The target is a bacterial xylose isomerase.

Target sequence: MLIEPKPQEPTKHQYDYDAATVYGFLKQFGLEKEIKLNIEANHATLAGHSFHHEIATAIALGLFGSVDANRGDAQLGWDTDQFPNSVEENALVMYEILKAGGFTTGGLNFDAKVRRQSTDKYDLFYGHIGAMDTMALALKIAARMIEDGELDKRIAQRYSGWNSELGQQILKGQMSLADLAKYAQEHNLSPVHQSGRQEQLENLVNHYLFDK

Starting minibinder sequence: SSSSNFKITFVIVRKKKEVPSPVKNDKGVGMILELTKEDKEILKKDYGFSDEEVEEFVQVLKDRLKSLF

In silico complex, binder last:
């Protein structure tokens, strides 16, 4: 069973507003392990999120099911259901999906329509060909990102503190806040920030998008 | 979406990784077109496609997918 989050239409504010809101609702009723999400890019835009944000959120919450690939206009308050054409955004989306194990029983739909300026039947061919090219390029780039492992390596370095013995104890729920305070005092710990290397990661993604 | 949009479903497949070449390639992923009877009827009803144009549409998309992977 799939829920498709949508922040509005037919109502002004819906209980299925975005992935996080649906999770909060499902968690209250103990359904979060039985129900998955279909994420539509235009609906993410309506909720004030990027497509990538909603995909990554659904994956992190264990709710990812399937995708409606399209795009919206951030300045409009309604569905435009345009064909996808951002290779960058969809490469990041495909990277998250493939890294998480891919689709199980779900897939990718184009839930899109031609614009009103596109007036004959052949524009449907062009819309679908362009969308296929976009998603195929995105999928190929994501596969290269995974095969190289360089992006994964740098993300792992950003979050490596969780691999320490202390980090594992925290993740397993073995340390209270009081335990952590005592540990820090006993070991004379001074916190040291590890850089996230955000600009390096951004530039690395550009290299995958534009380099061979 | 709840609109009268035309939907095409693709199944994303992972293929077993082949022996690497000196040029990076994208073998190990693919897309498979699934077009339903309902989808074909929408082409005829809402977009005025003939039976022959529906078959052309399907064949063009299939051929394009093969060229992309």
């Amino acid at each position: 069973m799939l829920i498709e989050p949508k922040p509005q239409e037919p109502t002004k504010h819906q209980y299925d507003y975005d992935a996080a809101t649906v999770y909060g609702f499902l968690k209250q009723f103990g359904l979060e392990k039985e129900i998955k999400l279909n994420i539509e890019a235009n609906h993410a835009t309506l909720a004030g999120h990027s497509f990538h944000h909603e995909i990554a959120t659904a994956i992190a919450l264990g709710l990812f099911g399937s995708v409606d690939a399209n795009r919206g206009d951030a300045q409009l308050g309604w569905d435009t259901d345009q064909f996808p054409n951002s290779v960058e955004e969809n490469a990041l989306v495909m990277y998250e999906i493939l890294k998480a194990g891919g689709f199980t029983t779900g897939g990718l739909n184009f839930d899109a329509k031609v614009r009103r300026q596109s007036t004959d039947k052949y524009d449907l061919f062009y819309g679908h060909i362009g969308a296929m090219d976009t998603m195929a390029l995105a999928l190929k780039i994501a596969a290269r990102m995974i095969e190289d492992g360089e992006l994964d390596k740098r993300i792992a370095q950003r979050y490596s503190g969780w691999n320490s013995e202390l980090g594992q104890q925290i993740l397993k729920g073995q340390m209270s806040l009081a335990d952590l305070a005592k540990y820090a005092q006993e070991h004379n710990l001074s916190p040291v920030h590890q850089s996230g290397r955000q600009e390096q990661l951004e530039n690395l993604v550009n290299h995958y998008l534009f380099d061979k | 979406s709840s609109s009268s949009n035309f939907k095409i479903t693709f199944v994303i497949v992972r293929k077993k990784k082949e022996v690497p070449s000196p040029v990076k390639n994208d073998k190990g992923v693919g897309m498979i077109l699934e077009l339903t009877k309902e989808d074909k009827e929408i082409l005829k009803k809402d977009y005025g496609f003939s039976d022959e144009e529906v078959e052309e549409f399907v064949q063009v998309l299939k051929d394009r997918l093969k060229s992309l992977f």

All structures here were computed rather than measured, so every effect on binding is a prediction.

## Trial 1: R14K

The starting design served as the first template, the running best against which replacements were judged. In its first strand, R14 lay against target L98 and hydrogen-bonded to that residue's backbone. Predicted engagement of the target by the R14K variant was essentially unchanged, and the template stayed. Lysine only grazed target L98 and G101, suggesting that the hydrogen bond contributed little.

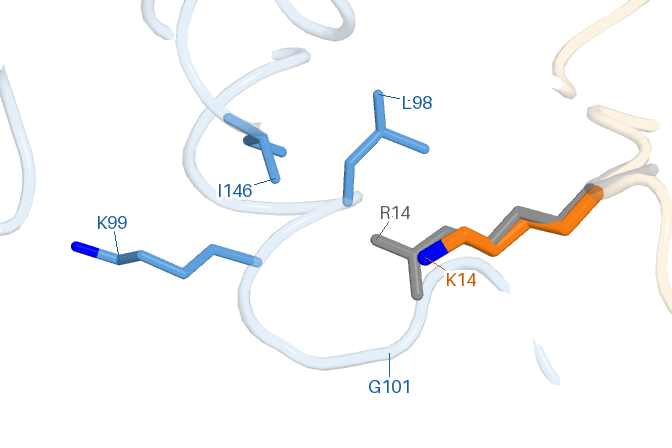
R14K near target L98 and G101, with the old side chain gray, the new one orange and target residues blue. Only one of the repeated predictions is pictured each time, with dashes for its possible hydrogen bonds; a bond that most other predictions lack is treated as absent in the text.

## Trial 2: N5Y

N5, in the binder's N-terminal loop, hydrogen-bonded to target D81 and D111 and touched A112. Placed in the template, N5Y left modeled binding about where it was and was not kept. Tyrosine found no stable partner, and binder R14 lost hold of target L98, so neither set of contacts seemed essential.

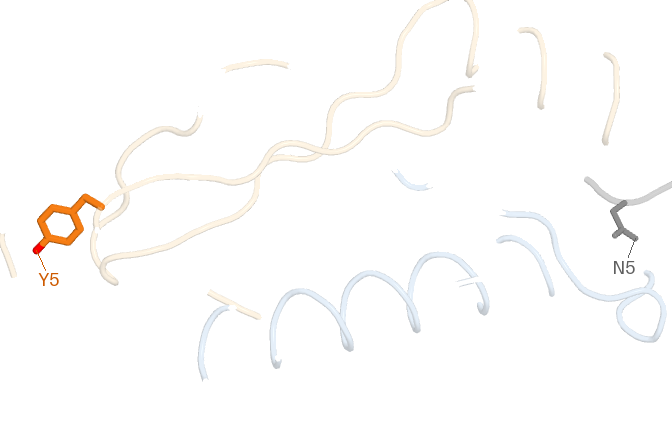
N5Y, with the old binder superimposed on the new pose and no target residue close enough to draw.

## Trial 3: I8Q

Binder I8, in the first strand, paired its backbone with target F110 and rested against H128. I8Q was predicted to be neutral for binding and was set aside. Glutamine merely brushed target N109 and F110, but a new backbone hydrogen bond between binder F6 and target A112 may have compensated.

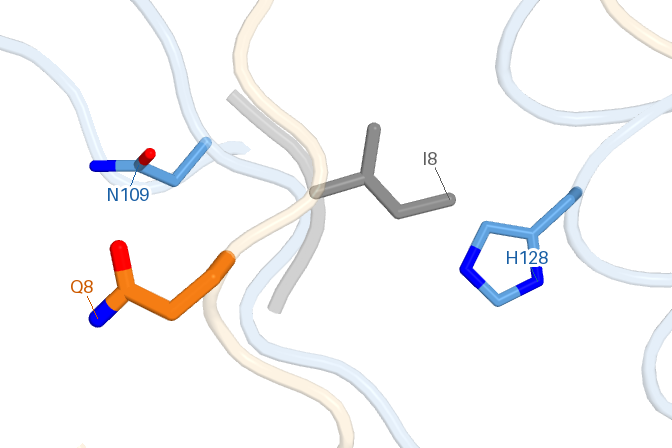
I8Q beside target N109 and H128.

## Trial 4: K7I+F69L

Binder loop residue K7 formed salt bridges with target D68 and D111, while the C-terminal F69 covered target A136, L139 and K140. Computed engagement by the K7I+F69L variant waned, and the template stood. The variant could not be placed reliably on the target. Losing the salt bridges, shrinking the aromatic side chain, or both could have been responsible.

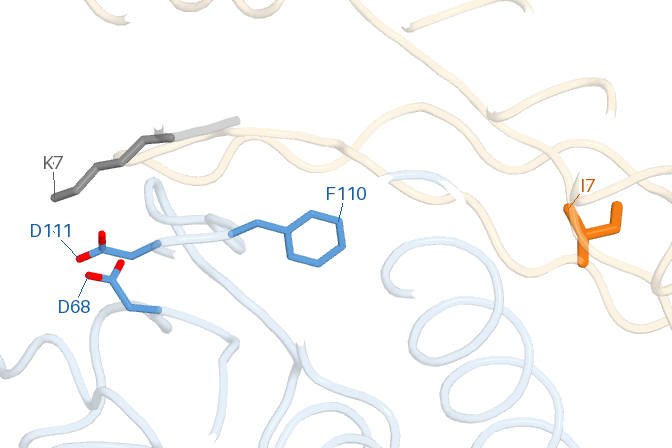
K7I near target D68, F110 and D111, with the variant superimposed on the earlier design's pose.

## Trial 5: N5R

Arginine replaced binder N5, the hydrogen-bonding partner of target D81 and D111. Introduced into the template, N5R made little difference to predicted binding and was not retained. It formed salt bridges with both aspartates but sat close to target K113, whose like charge may have offset the gain. Binder S1 also lost a hydrogen bond to target E4.

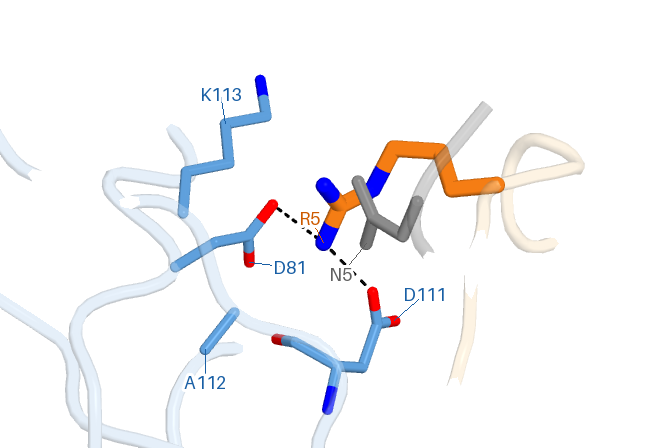
N5R among target D81, D111 and K113, with the old binder overlaid on the new pose.

## Trial 6: M31L+F49W

M31, in the binder's second strand, contacted target M135, A136 and L139, and loop residue F49 sat against target K121, L124 and F125. M31L+F49W was neutral for modeled binding, and neither replacement was carried forward. Tryptophan kept the same partners, whereas leucine lost target M135. Opposing effects could have been hidden within the pair.

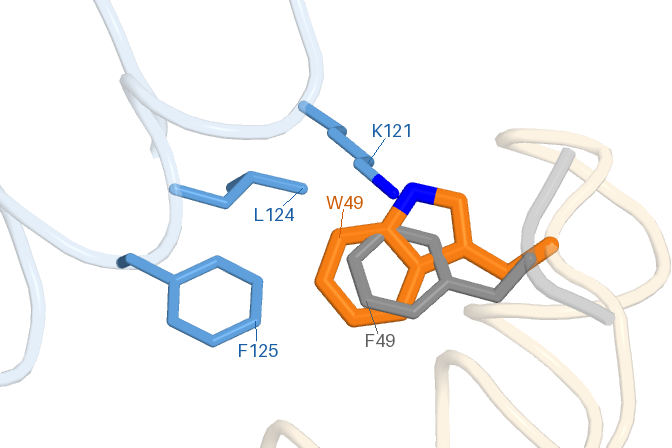
F49W against target K121, L124 and F125.

## Trial 7: G30I+E56G

Binder G30, in the second strand, skimmed target L139, and E56, in the second helix, leaned on target F125. Predicted engagement by the G30I+E56G variant weakened, so the pair was dropped. No dependable bound arrangement emerged. Isoleucine may have crowded its surroundings, or glycine may have loosened the helix while giving up its side-chain contact.

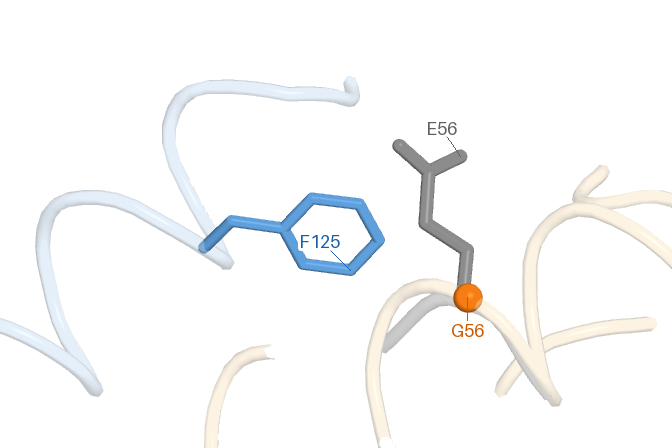
E56G beside target F125.

## Trial 8: S3K

S3, in the binder's N-terminal loop, had no lasting contact with the target. Placing S3K in the template left computed binding much as before, and it was not adopted. Lysine also went without a partner, as one might expect of a position facing solvent.

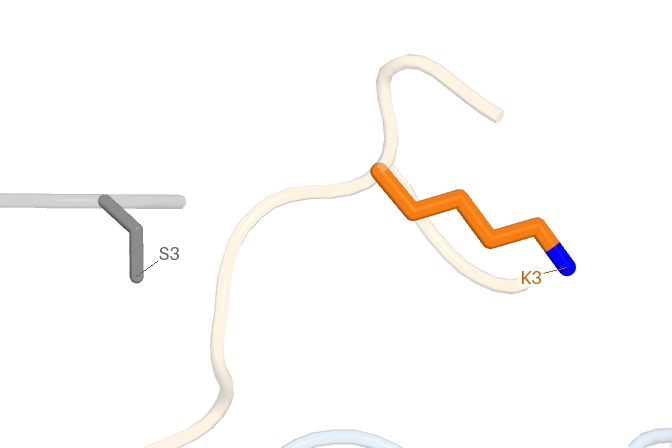
S3K, with the old binder overlaid on the new pose and no target residue within drawing range.

## Trial 9: N5S

Serine shortened binder N5, which had reached target D81, D111 and A112. N5S was neutral for predicted binding, and the template remained. Only a glancing contact with target D111 survived. With tyrosine, arginine and serine all tolerated, this position appeared to carry little of the interface.

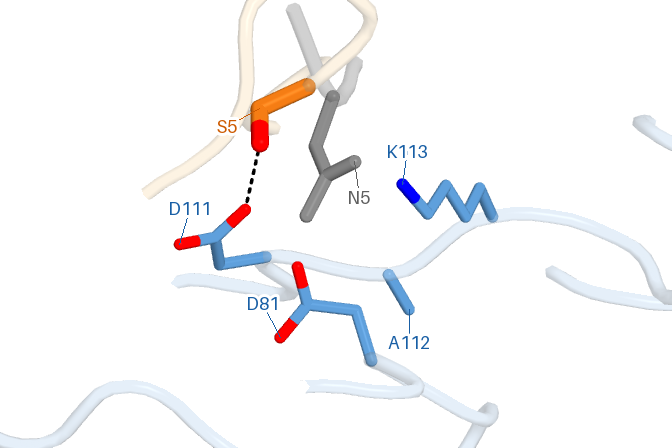
N5S near target D81, D111 and A112.

## Trial 10: F6L

Binder F6, in the loop before the first strand, rested on target H128. Modeled engagement by the F6L variant intensified, and it became the template. Leucine lightly touched target F110, D111, A112, L124 and H128. Binder I12 gained contact with target L108, while binder I8 lost target H128. The smaller side chain may have let the strand settle better, though the contacts offered no clear explanation.

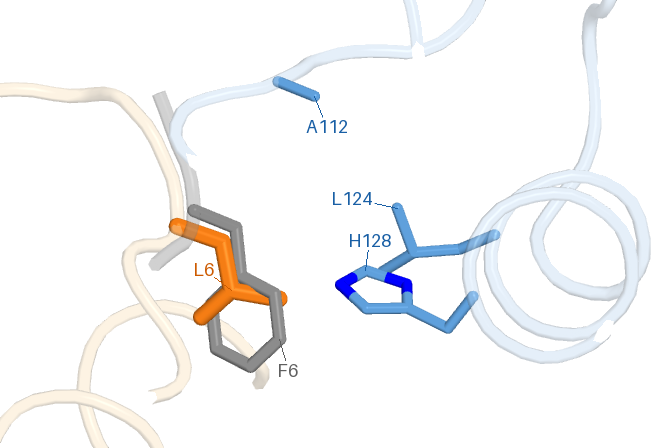
F6L among target A112, L124 and H128.

## Trial 11: E53D

E53, in the binder's second helix, lay against target K121 and formed a salt bridge with it. In the new template, E53D left predicted binding roughly where it was and was not kept. Aspartate preserved both interactions, so the shorter acid apparently had sufficient reach.

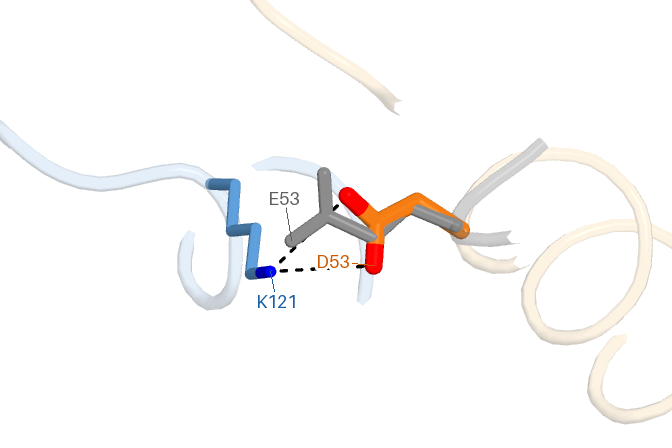
E53D beside target K121.

## Trial 12: K27E

Binder loop residue K27 made only marginal contact with target E147. K27E was favorable for computed binding and joined F6L in the template. Glutamate settled against target K140, A143 and R144, and binder I8 regained target H128. An acid probably suited this basic stretch of helix, which would tend to repel lysine.

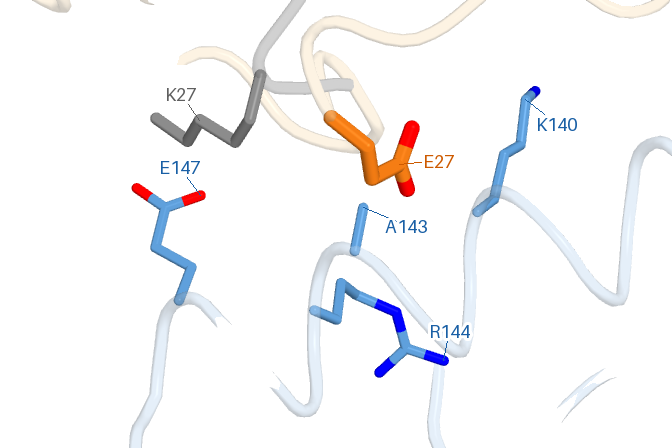
K27E alongside target K140, A143, R144 and E147.

## Trial 13: I8Y+L68E

Binder I8 paired with the backbone of target F110 and touched H128. L68, ending the binder's second helix, nestled against target M132, D133 and A136, its backbone hydrogen-bonded to K140. Predicted engagement by the I8Y+L68E variant fell sharply, and the template was retained. The modeled complex was too uncertain to read. Glutamate would put a charge on a largely nonpolar patch beside acidic target D133, a plausible cause. However, tolerance of glutamine at binder position 8 did not establish that the bulkier tyrosine was harmless.

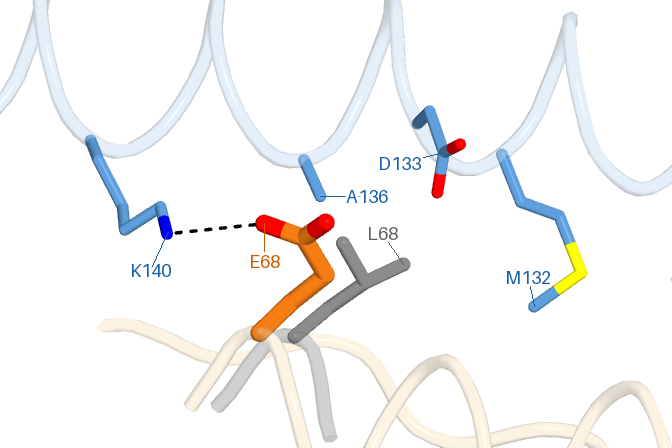
L68E with target M132, D133, A136 and K140.

## Trial 14: E18G+E53W

Binder loop residue E18 had no consistent target partner, while E53 held its salt bridge to target K121. Added to the template, E18G+E53W shifted modeled binding favorably, and both were carried forward. Glycine likewise lacked a partner, but tryptophan spread across target K121, Y122 and F125. Broader packing against aromatic neighbors likely outweighed the lost salt bridge, although an effect of glycine on the loop could not be excluded.

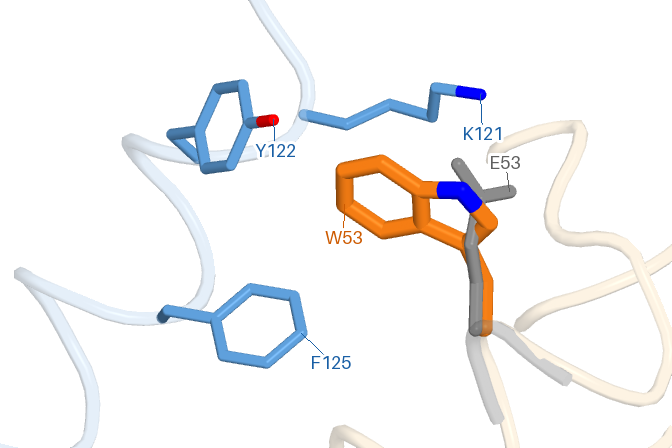
E53W against target K121, Y122 and F125.

## Trial 15: M31L

In this template, binder M31 reached from the second strand to target M135 and A136. M31L was strongly unfavorable for predicted binding and was discarded. Leucine lost both partners and met target L139 instead, perhaps because a branched side chain could not follow methionine's flexible path. Yet it had been tolerated alongside F49W in trial 6, so either that tryptophan compensated or the intervening replacements made methionine more important.

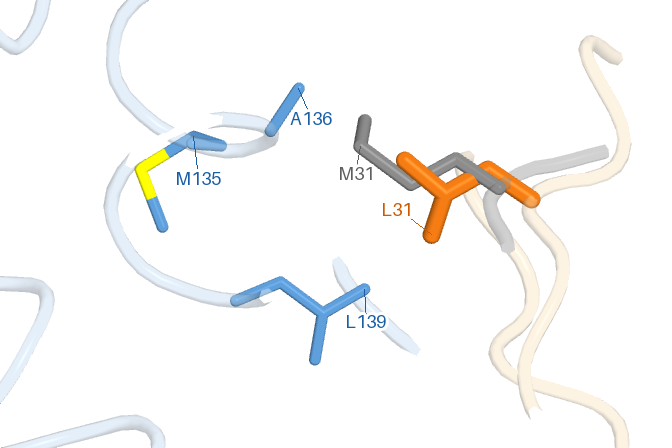
M31L near target M135, A136 and L139.

## The best design and what the target favors

The best design came from trial 14 and carried F6L+E18G+K27E+E53W. It ranked far above the start in predicted binding, with a confidently modeled interface.

Final sequence: SSSSNLKITFVIVRKKKGVPSPVKNDEGVGMILELTKEDKEILKKDYGFSDEWVEEFVQVLKDRLKSLF

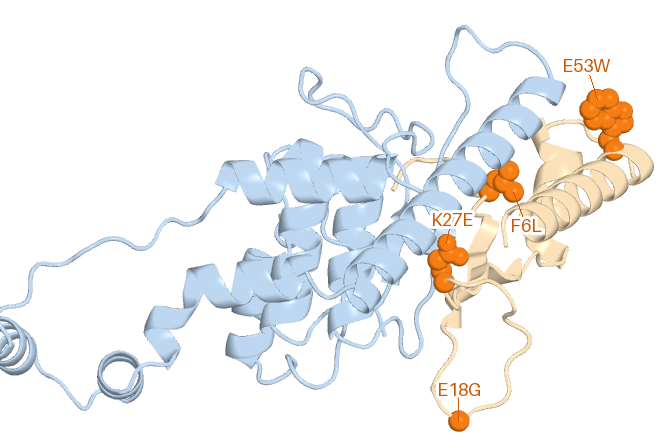
The final complex, with the target pale blue, the binder pale orange and side chains that differ from the start as orange spheres.

The predictions favored a binder that combined strand pairing with a broad nonpolar face. Binder I8 and F10 made backbone hydrogen bonds to target F110 and L108, while I12, V29 and M31 supplied hydrophobic side chains around target F103, M135, A136 and L139. Binder aromatics F49, W53 and F57 gathered around target F125, and V60, L61, L65, L68 and F69 extended the coverage along the target helix to K140. Many of these positions were never varied, so their roles were inferred from contacts alone.

Among the replacements, the models preferred leucine to phenylalanine at binder position 6, an acid at 27, and tryptophan at 53, the last tested only with glycine at 18. Complementary charges accompanied the packing: binder K7 paired with target D68 and D111, binder E27 with target R144, and binder R64 with target D133. Replacements at binder positions 3, 5 and 14 made little difference.

The predictions argued for keeping methionine at binder position 31 in the final setting. Less certainly, since the evidence came from paired replacements, they argued against removing the charge at 7, shrinking F69, adding bulk at 8 or 30, putting glycine in the helix at 56, or placing an acid at 68.